This site on the bacterial 2,4-dihydroxyhept-2-ene-1,7-dioic acid aldolase posed a problem of mixed chemistry. Acidic and basic side chains lay beside a greasy patch of proline and phenylalanine, so a binder had to cover nonpolar surface without stranding nearby charges. All structures here were computed, and every change in binding is a prediction rather than a measurement.

Target sequence: MADLRGARPMQTEATVATQHGALYIKKLCRHFGHKVPVQRADNKARIEFPFGDCRIVVDDNHVHFTMTVAAPDDLSRAEQVVADHFVRMATHDQPQVVWNRSRS

Starting nanobody: DVQLQESGGGLVQAGGSLRLSCAASGSTSSIDIMGWWRQAPGKEREFVARIKSSGSTYLADSVKGRFTISIDSAENTLALQMNRLKPEDTAVYYCFAVDPDIYWGQGTQVTVSS

Modelled complex:
Amino acid sequence: MADLRGARPMQTEATVATQHGALYIKKLCRHFGHKVPVQRADNKARIEFPFGDCRIVVDDNHVHFTMTVAAPDDLSRAEQVVADHFVRMATHDQPQVVWNRSRS
Amino acid sequence: DVQLQESGGGLVQAGGSLRLSCAASGSTSSIDIMGWWRQAPGKEREFVARIKSSGSTYLADSVKGRFTISIDSAENTLALQMNRLKPEDTAVYYCFAVDPDIYWGQGTQVTVSS
Repeated sequence: MADLRGARPMQTEATVATQHGALYIKKLCRHFGHKVPVQRADNKARIEFPFGDCRIVVDDNHVHFTMTVAAPDDLSRAEQVVADHFVRMATHDQPQVVWNRSRS
Repeated sequence: DVQLQESGGGLVQAGGSLRLSCAASGSTSSIDIMGWWRQAPGKEREFVARIKSSGSTYLADSVKGRFTISIDSAENTLALQMNRLKPEDTAVYYCFAVDPDIYWGQGTQVTVSS
């Protein structure tokens, strides 16, 4: 019998189409690096937010975000913080960020 | 900008209690979430608890029933009451705050001896 308490989504991800991902992630990491721990190497980054963890992978045509939050009802704020800042950095093509939630 | 300063850490025997405080100063009127994370040596950081401006609280399962989070919004002071402390609660405890941006404190050490 399935557990009626159910798992709540604690993970969310987005894949953003852009050819400027490396530039945008550099700007995003610079911004947040003043506030929180940020690790950036090659095509990857990790931003350690107080509400959770954001891992980023950049390839030629995409930026991939994966976020995990500790408190499920903070997913919406986490998505807003990352997407709003990313869109402000994304001056060349104004890409859209669409989140897909999953359980972690 | 928001500045956060933790206090109240220290050494305590297992079964004991500590109360952590976090004073927020600066541009505090738009803070939506305040809370606590902790990091033990050699381990990944762990969420402890947070409180929203609505009054909603959420505590990690590992501390539920033992820890209580509260905020004095008039003084912008966050508190974490930690009861029935265990050696596994030993960590540096970090205060955080969220508005459109993100702020951390410098951390306060809590050590629980058996």

Numbering runs sequentially along each chain, not by an antibody scheme. All mutations were in the nanobody, and each candidate was compared with the working design, the best one up to that point.

## Candidate 1: Tyr58 to Asn

Tyr58, in CDR2, rested against the target's Ala70 and Ala71. Changing it to Asn left predicted binding about the same. The smaller residue kept only the Ala71 contact, suggesting that the ring contributed little. The starting sequence remained the working design.

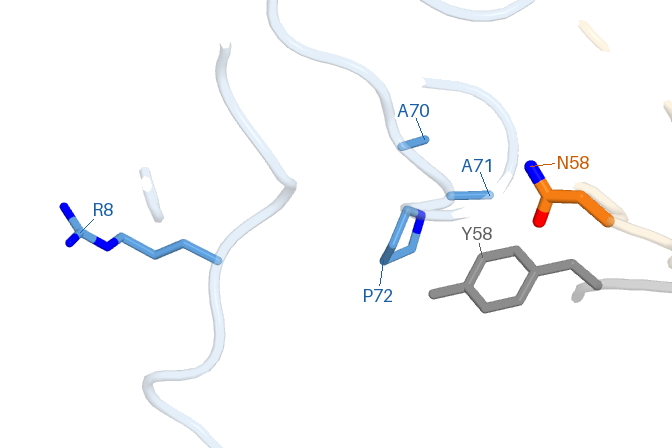
Tyr58 to Asn near target Ala70, Ala71 and Pro72, with the old side chain gray, the new one orange and target residues blue. Each close-up shows one of several predicted models, with close polar atoms joined by dashes; the text goes by what most predictions agree on, which may be fewer bonds.

## Candidate 2: Val98 to Ile

Val98, in CDR3, touched the target's Phe51 and Arg77. With Ile there, the nanobody was about as likely to bind, by the model. Ile kept Phe51 but lost Arg77, so the extra carbon apparently bought nothing, and Val stayed.

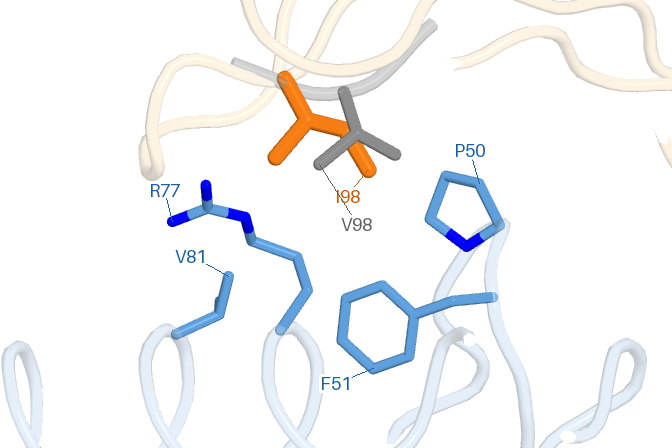
Val98 to Ile with target Pro50, Phe51, Arg77 and Val81.

## Candidate 3: Ile33 to Thr

Ile33, in CDR1, lay against the target's Arg77. Thr was predicted to impair binding and was dropped. The model could not place this variant confidently, but a smaller, polar residue may have been a poorer partner for the hydrocarbon part of the arginine.

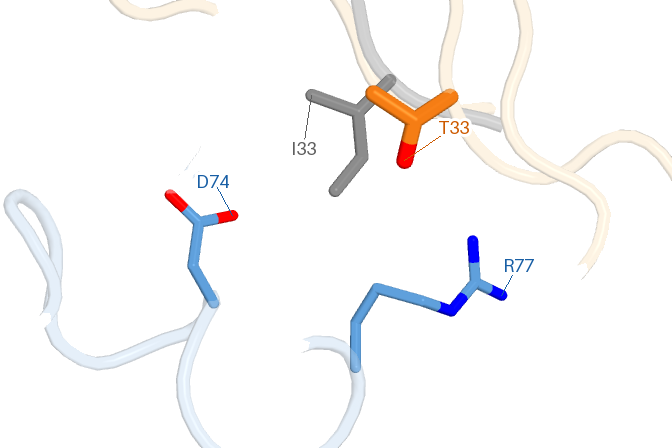
Ile33 to Thr beside target Asp74 and Arg77.

## Candidate 4: Arg50 to Val

Arg50, in CDR2, formed salt bridges with the target's Asp73 and Asp74. Val made binding far less likely, by the model, and was discarded. No reliable pose emerged. Presumably a short, neutral side chain could neither reach those carboxylates nor balance their charge.

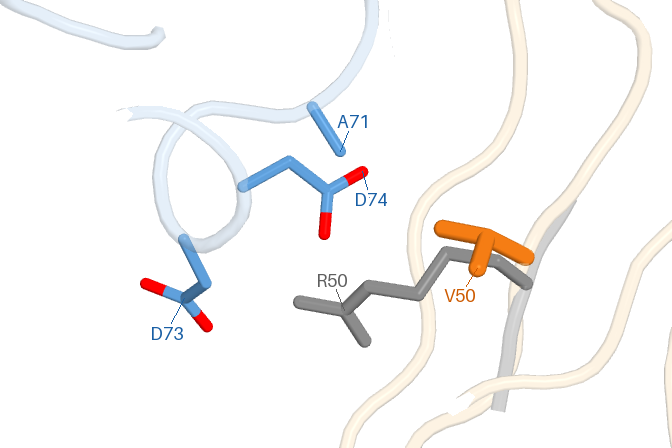
Arg50 to Val with target Ala71, Asp73 and Asp74.

## Candidate 5: Tyr103 to Lys

Tyr103, in CDR3, had no consistent contact with the target. Swapping it for Lys made no real difference to predicted binding. The new positive charge sat near the target's Lys35, where any repulsion seemed too weak to matter. Tyr was retained.

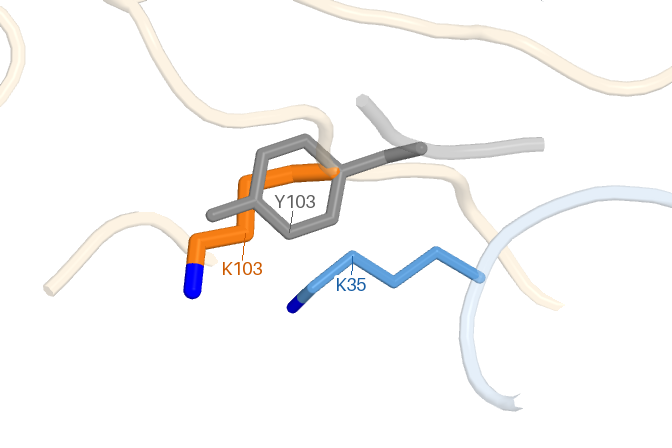
Tyr103 to Lys near target Lys35.

## Candidate 6: Asp99 to Pro

Asp99, also in CDR3, likewise lacked a steady partner. Pro was predicted to improve binding, and this became the working design. Its ring settled against the target's Arg77, while the nanobody's Ile33 gained contact with target Asp74. Proline restricts the backbone, so it may have steadied the loop as well as adding contact.

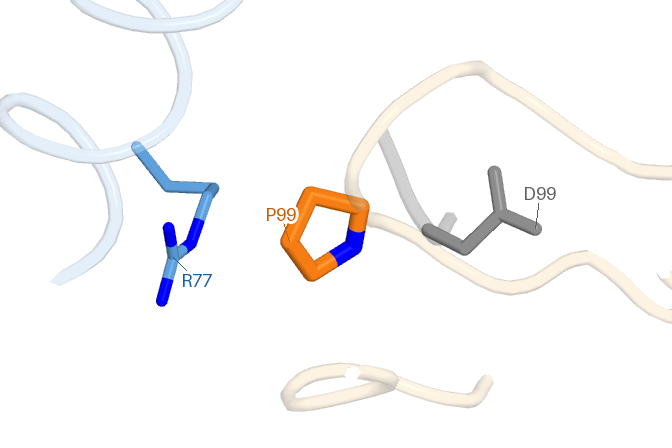
Asp99 to Pro beside target Arg77.

## Candidate 7: Arg50 to Val, Val98 to Met, Asp101 to Leu

Arg50 paired with the target's Asp73 and Asp74, and Val98 touched its Phe51 and Arg77. Asp101, in CDR3, hydrogen-bonded to target His31 and formed a salt bridge with Lys35. Together, the mutations were predicted to impair binding severely and were rejected. The pose was uncertain. Val50 had already been costly alone, so the effects of Met98 and Leu101 could not be read.

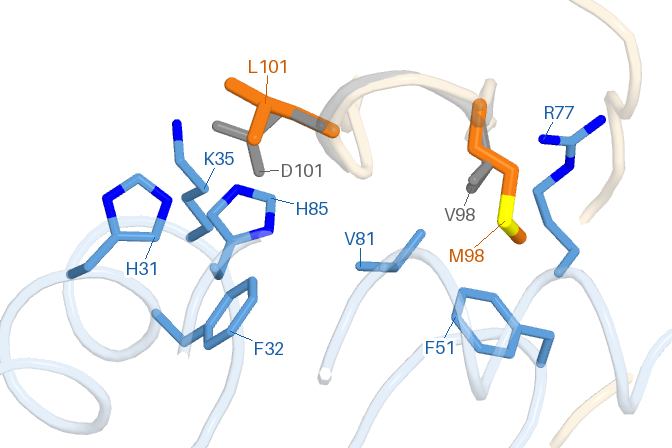
Val98 to Met and Asp101 to Leu, laid onto the earlier design's pose, with target His31, Lys35, Phe51 and Arg77.

## Candidate 8: Lys52 to Leu, Val98 to Ile, Pro100 to Tyr

Lys52, in CDR2, hydrogen-bonded to the target's Asp73 backbone and paired with Asp74. Val98 touched target Phe51 and Arg77, while Pro100, in CDR3, grazed Val81 and His85. The combination was less likely to bind, by the model, and was set aside.

Leu52 merely leaned on Asp73, Ile98 added target Pro50, Tyr100 made only glancing contacts, and Pro99 lost Arg77. The missing polar bonds at position 52 were a plausible cause, though no mutation was isolated.

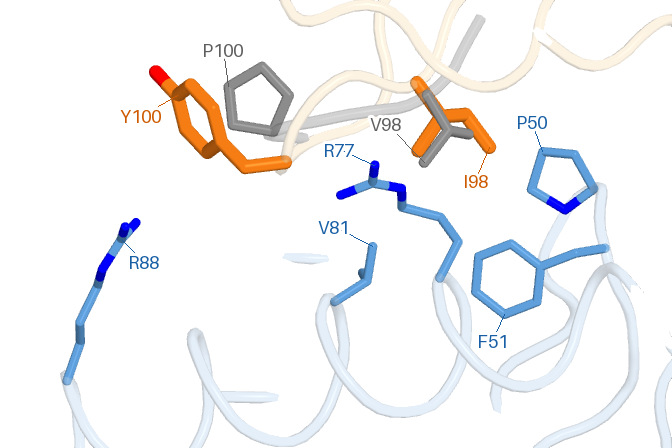
Val98 to Ile and Pro100 to Tyr with target Pro50, Phe51, Arg77, Val81 and Arg88.

## Candidate 9: Lys52 to His

Here Lys52, with its bonds to the target's Asp73 and Asp74, was changed alone. His was predicted to impair binding, so Lys stayed. The backbone hydrogen bond survived, but the salt bridge went, as did several contacts elsewhere, including the nanobody's Phe47 against target Ala70. In this setting, a mostly neutral ring apparently could not make up for the charge.

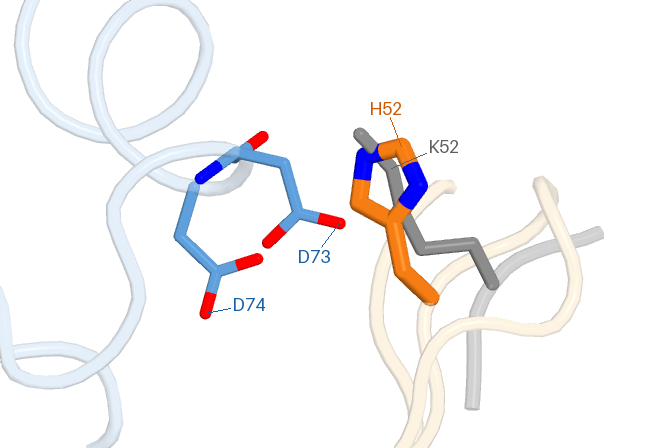
Lys52 to His beside target Asp73 and Asp74.

## Candidate 10: Ile33 to Met, Val98 to Ile, Pro99 to Asp

All three original residues touched the target's Arg77, with Ile33 also reaching Asp74 and Val98 reaching Phe51. The model rated this candidate much less likely to bind, and it was dropped. Met33 only brushed Asp74, Ile98 lay against Pro50 and Phe51, and Asp99 found no stable partner. Their collective withdrawal from Arg77 may explain the loss.

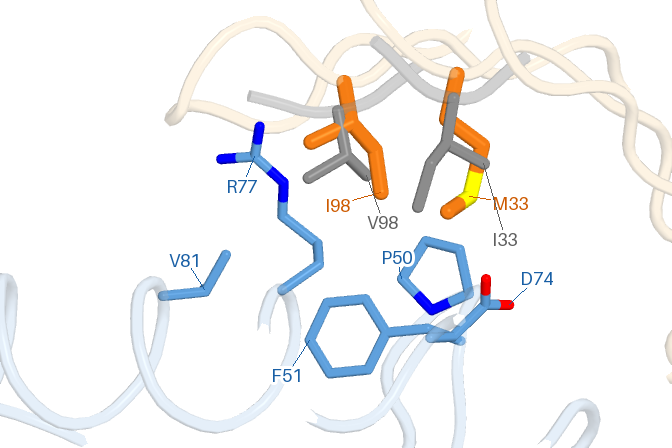
Val98 to Ile and Ile33 to Met with target Pro50, Phe51, Asp74 and Arg77.

## Candidate 11: Asp32 to Glu

Asp32, in CDR1, lay against the target's Arg77 and formed a salt bridge with it. Glu was predicted to impair binding sharply and was not kept. The bridge itself persisted, but the nanobody's Ile33, Ile102 and Trp104 lost contact with target Asp74, Phe51 and Lys35, respectively. The longer side chain may have shifted how this particular design sat.

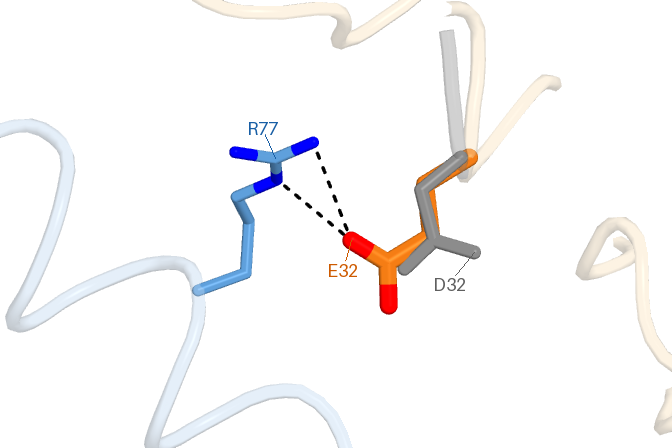
Asp32 to Glu beside target Arg77.

## Candidate 12: Phe96 to His

Phe96, at the base of CDR3, covered the target's Pro50. With His, binding became far less likely, by the model, so Phe stayed. His still touched Pro50, but the nanobody's Val98 and Ile102 both lost target Phe51. A more polar ring probably suited this hydrophobic cluster poorly.

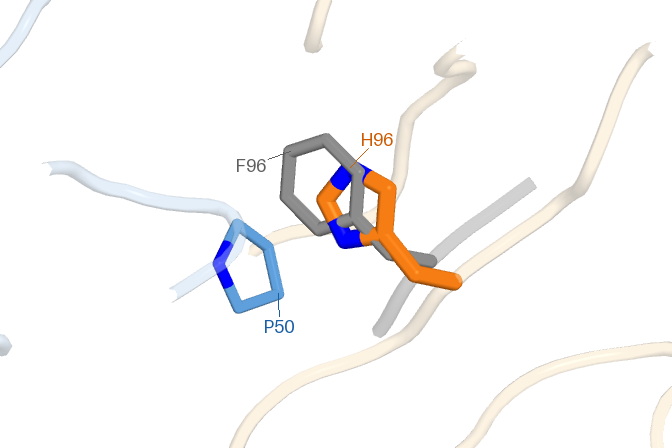
Phe96 to His against target Pro50.

## Candidate 13: Asp101 to Tyr

Asp101 bonded to the target's His31 and paired with Lys35. Tyr brought a large predicted loss of binding and was rejected. The model offered no trustworthy pose, but trading a small anion for a bulky neutral ring likely removed useful charge pairing.

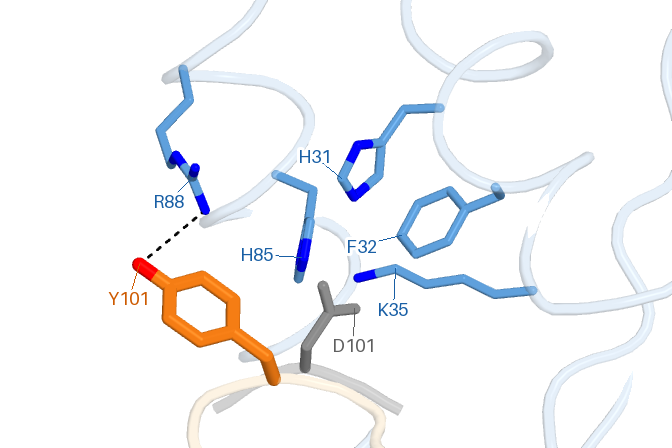
Asp101 to Tyr with target His31, Phe32, Lys35, His85 and Arg88.

## Candidate 14: Asp32 to Glu, Lys52 to His, Tyr58 to Asn

Asp32 paired with the target's Arg77, and Lys52 bonded to Asp73 and Asp74. Tyr58 lay along target Ala70, Ala71 and Pro72, hydrogen-bonding to the Ala70 backbone. This trio was predicted to improve binding and became the working design, although singly two of the mutations had hurt and the third had been neutral.

Glu32 kept its salt bridge, His52 rested on Asp73 and bonded to its backbone, and Asn58 only skimmed the alanines. New hydrogen bonds joined the nanobody's Ser30 backbone to target Arg77, Ser54 to target Asp73, and Trp37 to the target's Pro50 backbone. Some contacts went, including Pro99 against Arg77 and the bond from Asp101 to His31. The nanobody may have settled differently, but no single mutation could be credited.

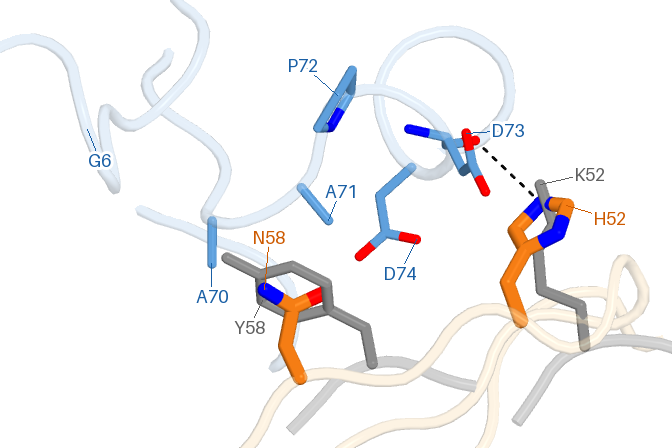
Tyr58 to Asn and Lys52 to His with target Ala70, Ala71, Pro72, Asp73 and Asp74.

## Candidate 15: Pro99 to Asp

By now Pro99 only grazed the target's Arg77 and Val81. Restoring Asp made the nanobody less likely to bind, by the model, so Pro stayed. Asp again had no steady partner, and the nanobody's Ile102 lost a backbone hydrogen bond to target Lys35. This supported the idea that proline helped by shaping the loop.

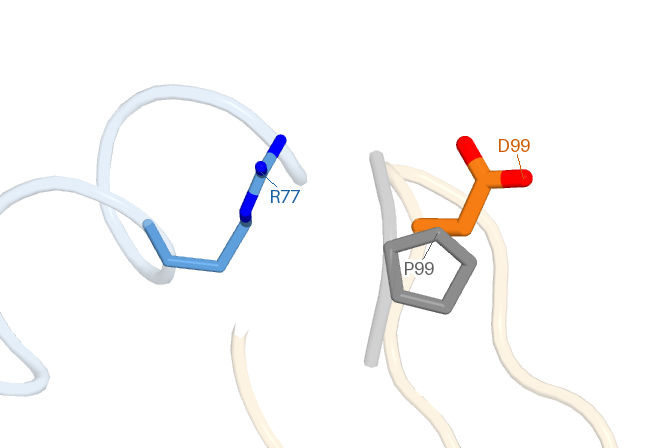
Pro99 to Asp near target Arg77.

## Candidate 16: Pro100 to Phe

Pro100 now sat against the target's Arg77. Phe was predicted to improve binding and was carried forward. It touched both Arg77 and Gln80, the Pro99 backbone bonded to Arg77, Asp101 regained target His31, and Ile33 reached target Phe51, though Ile102 lost target Phe32. The broad ring probably covered more of the helix. Tyr here, in candidate 8, had come with other mutations and a different background, so it was no fair comparison.

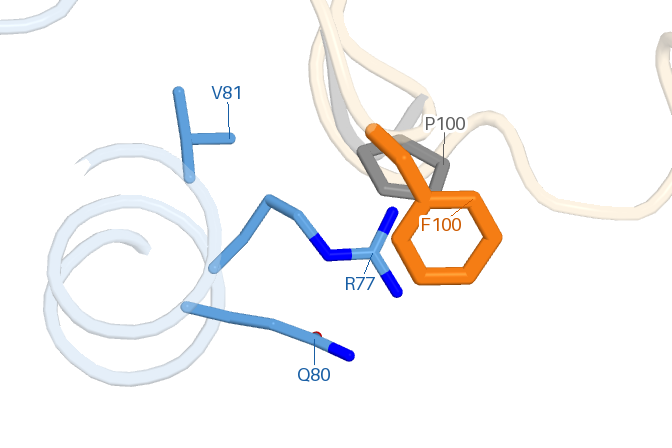
Pro100 to Phe with target Arg77, Gln80 and Val81.

## Candidate 17: His52 to Leu

His52 touched the target's Asp73 and Asp74 and hydrogen-bonded to the Asp73 backbone. Leu lowered the modelled likelihood of binding and was not adopted. It still touched Asp73 but could not donate that bond. The nanobody's Ser54 also lost its bond to Asp73, and Glu32 its salt bridge with target Arg77. This acidic spot seemed to call for a hydrogen-bond donor.

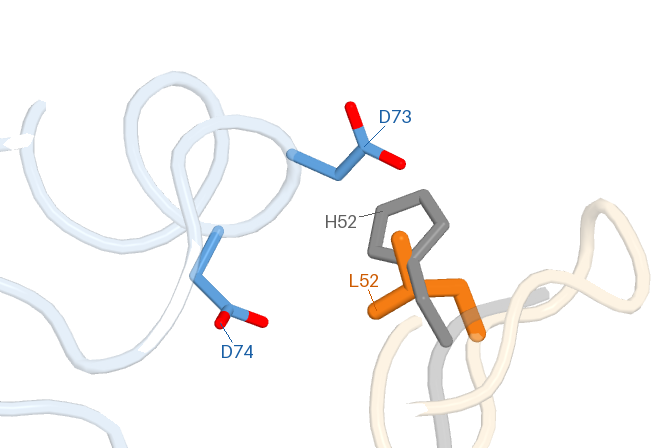
His52 to Leu beside target Asp73 and Asp74.

## What the target wanted

Candidate 16 was the best overall, with a confidently modelled interface and far better predicted binding than the start. It carried Asp32 to Glu, Lys52 to His, Tyr58 to Asn, Asp99 to Pro and Pro100 to Phe.

Final nanobody: DVQLQESGGGLVQAGGSLRLSCAASGSTSSIEIMGWWRQAPGKEREFVARIHSSGSTNLADSVKGRFTISIDSAENTLALQMNRLKPEDTAVYYCFAVPFDIYWGQGTQVTVSS

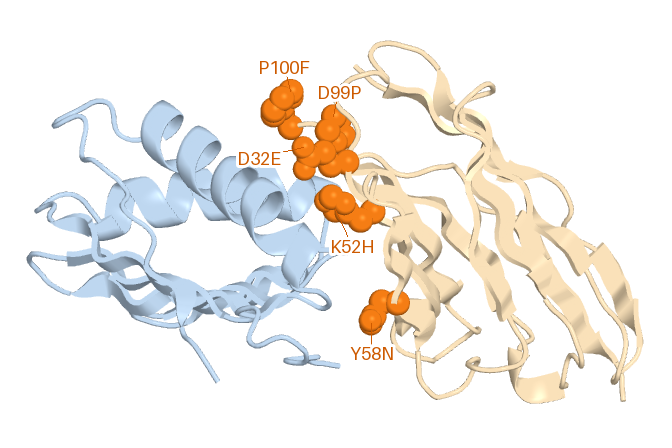
The final complex, with the target pale blue, the nanobody pale orange and side chains that differ from the start as orange spheres.

The predictions favored matching each patch on its own terms. The target's Asp73 and Asp74 suited a positive Arg50 and a donor at nanobody position 52, supported by Ser54 and Ser56. Its Lys35, His31 and His85 suited the small, acidic Asp101. Target Pro50 and Phe51 were covered by the nanobody's hydrophobic Phe96, Val98 and Ile102, with Trp37 and Trp104 alongside. Target Arg77 took an acid at position 32, nonpolar contact from Ile33 and Phe100, and a backbone bond from Pro99.

The model disfavored neutral replacements for Arg50 or Asp101, more polar residues at 33 or 96, Leu at 52 and Asp at 99. Glu32 and His52 were favored only when introduced together with Asn58, and on this evidence neither should be borrowed alone.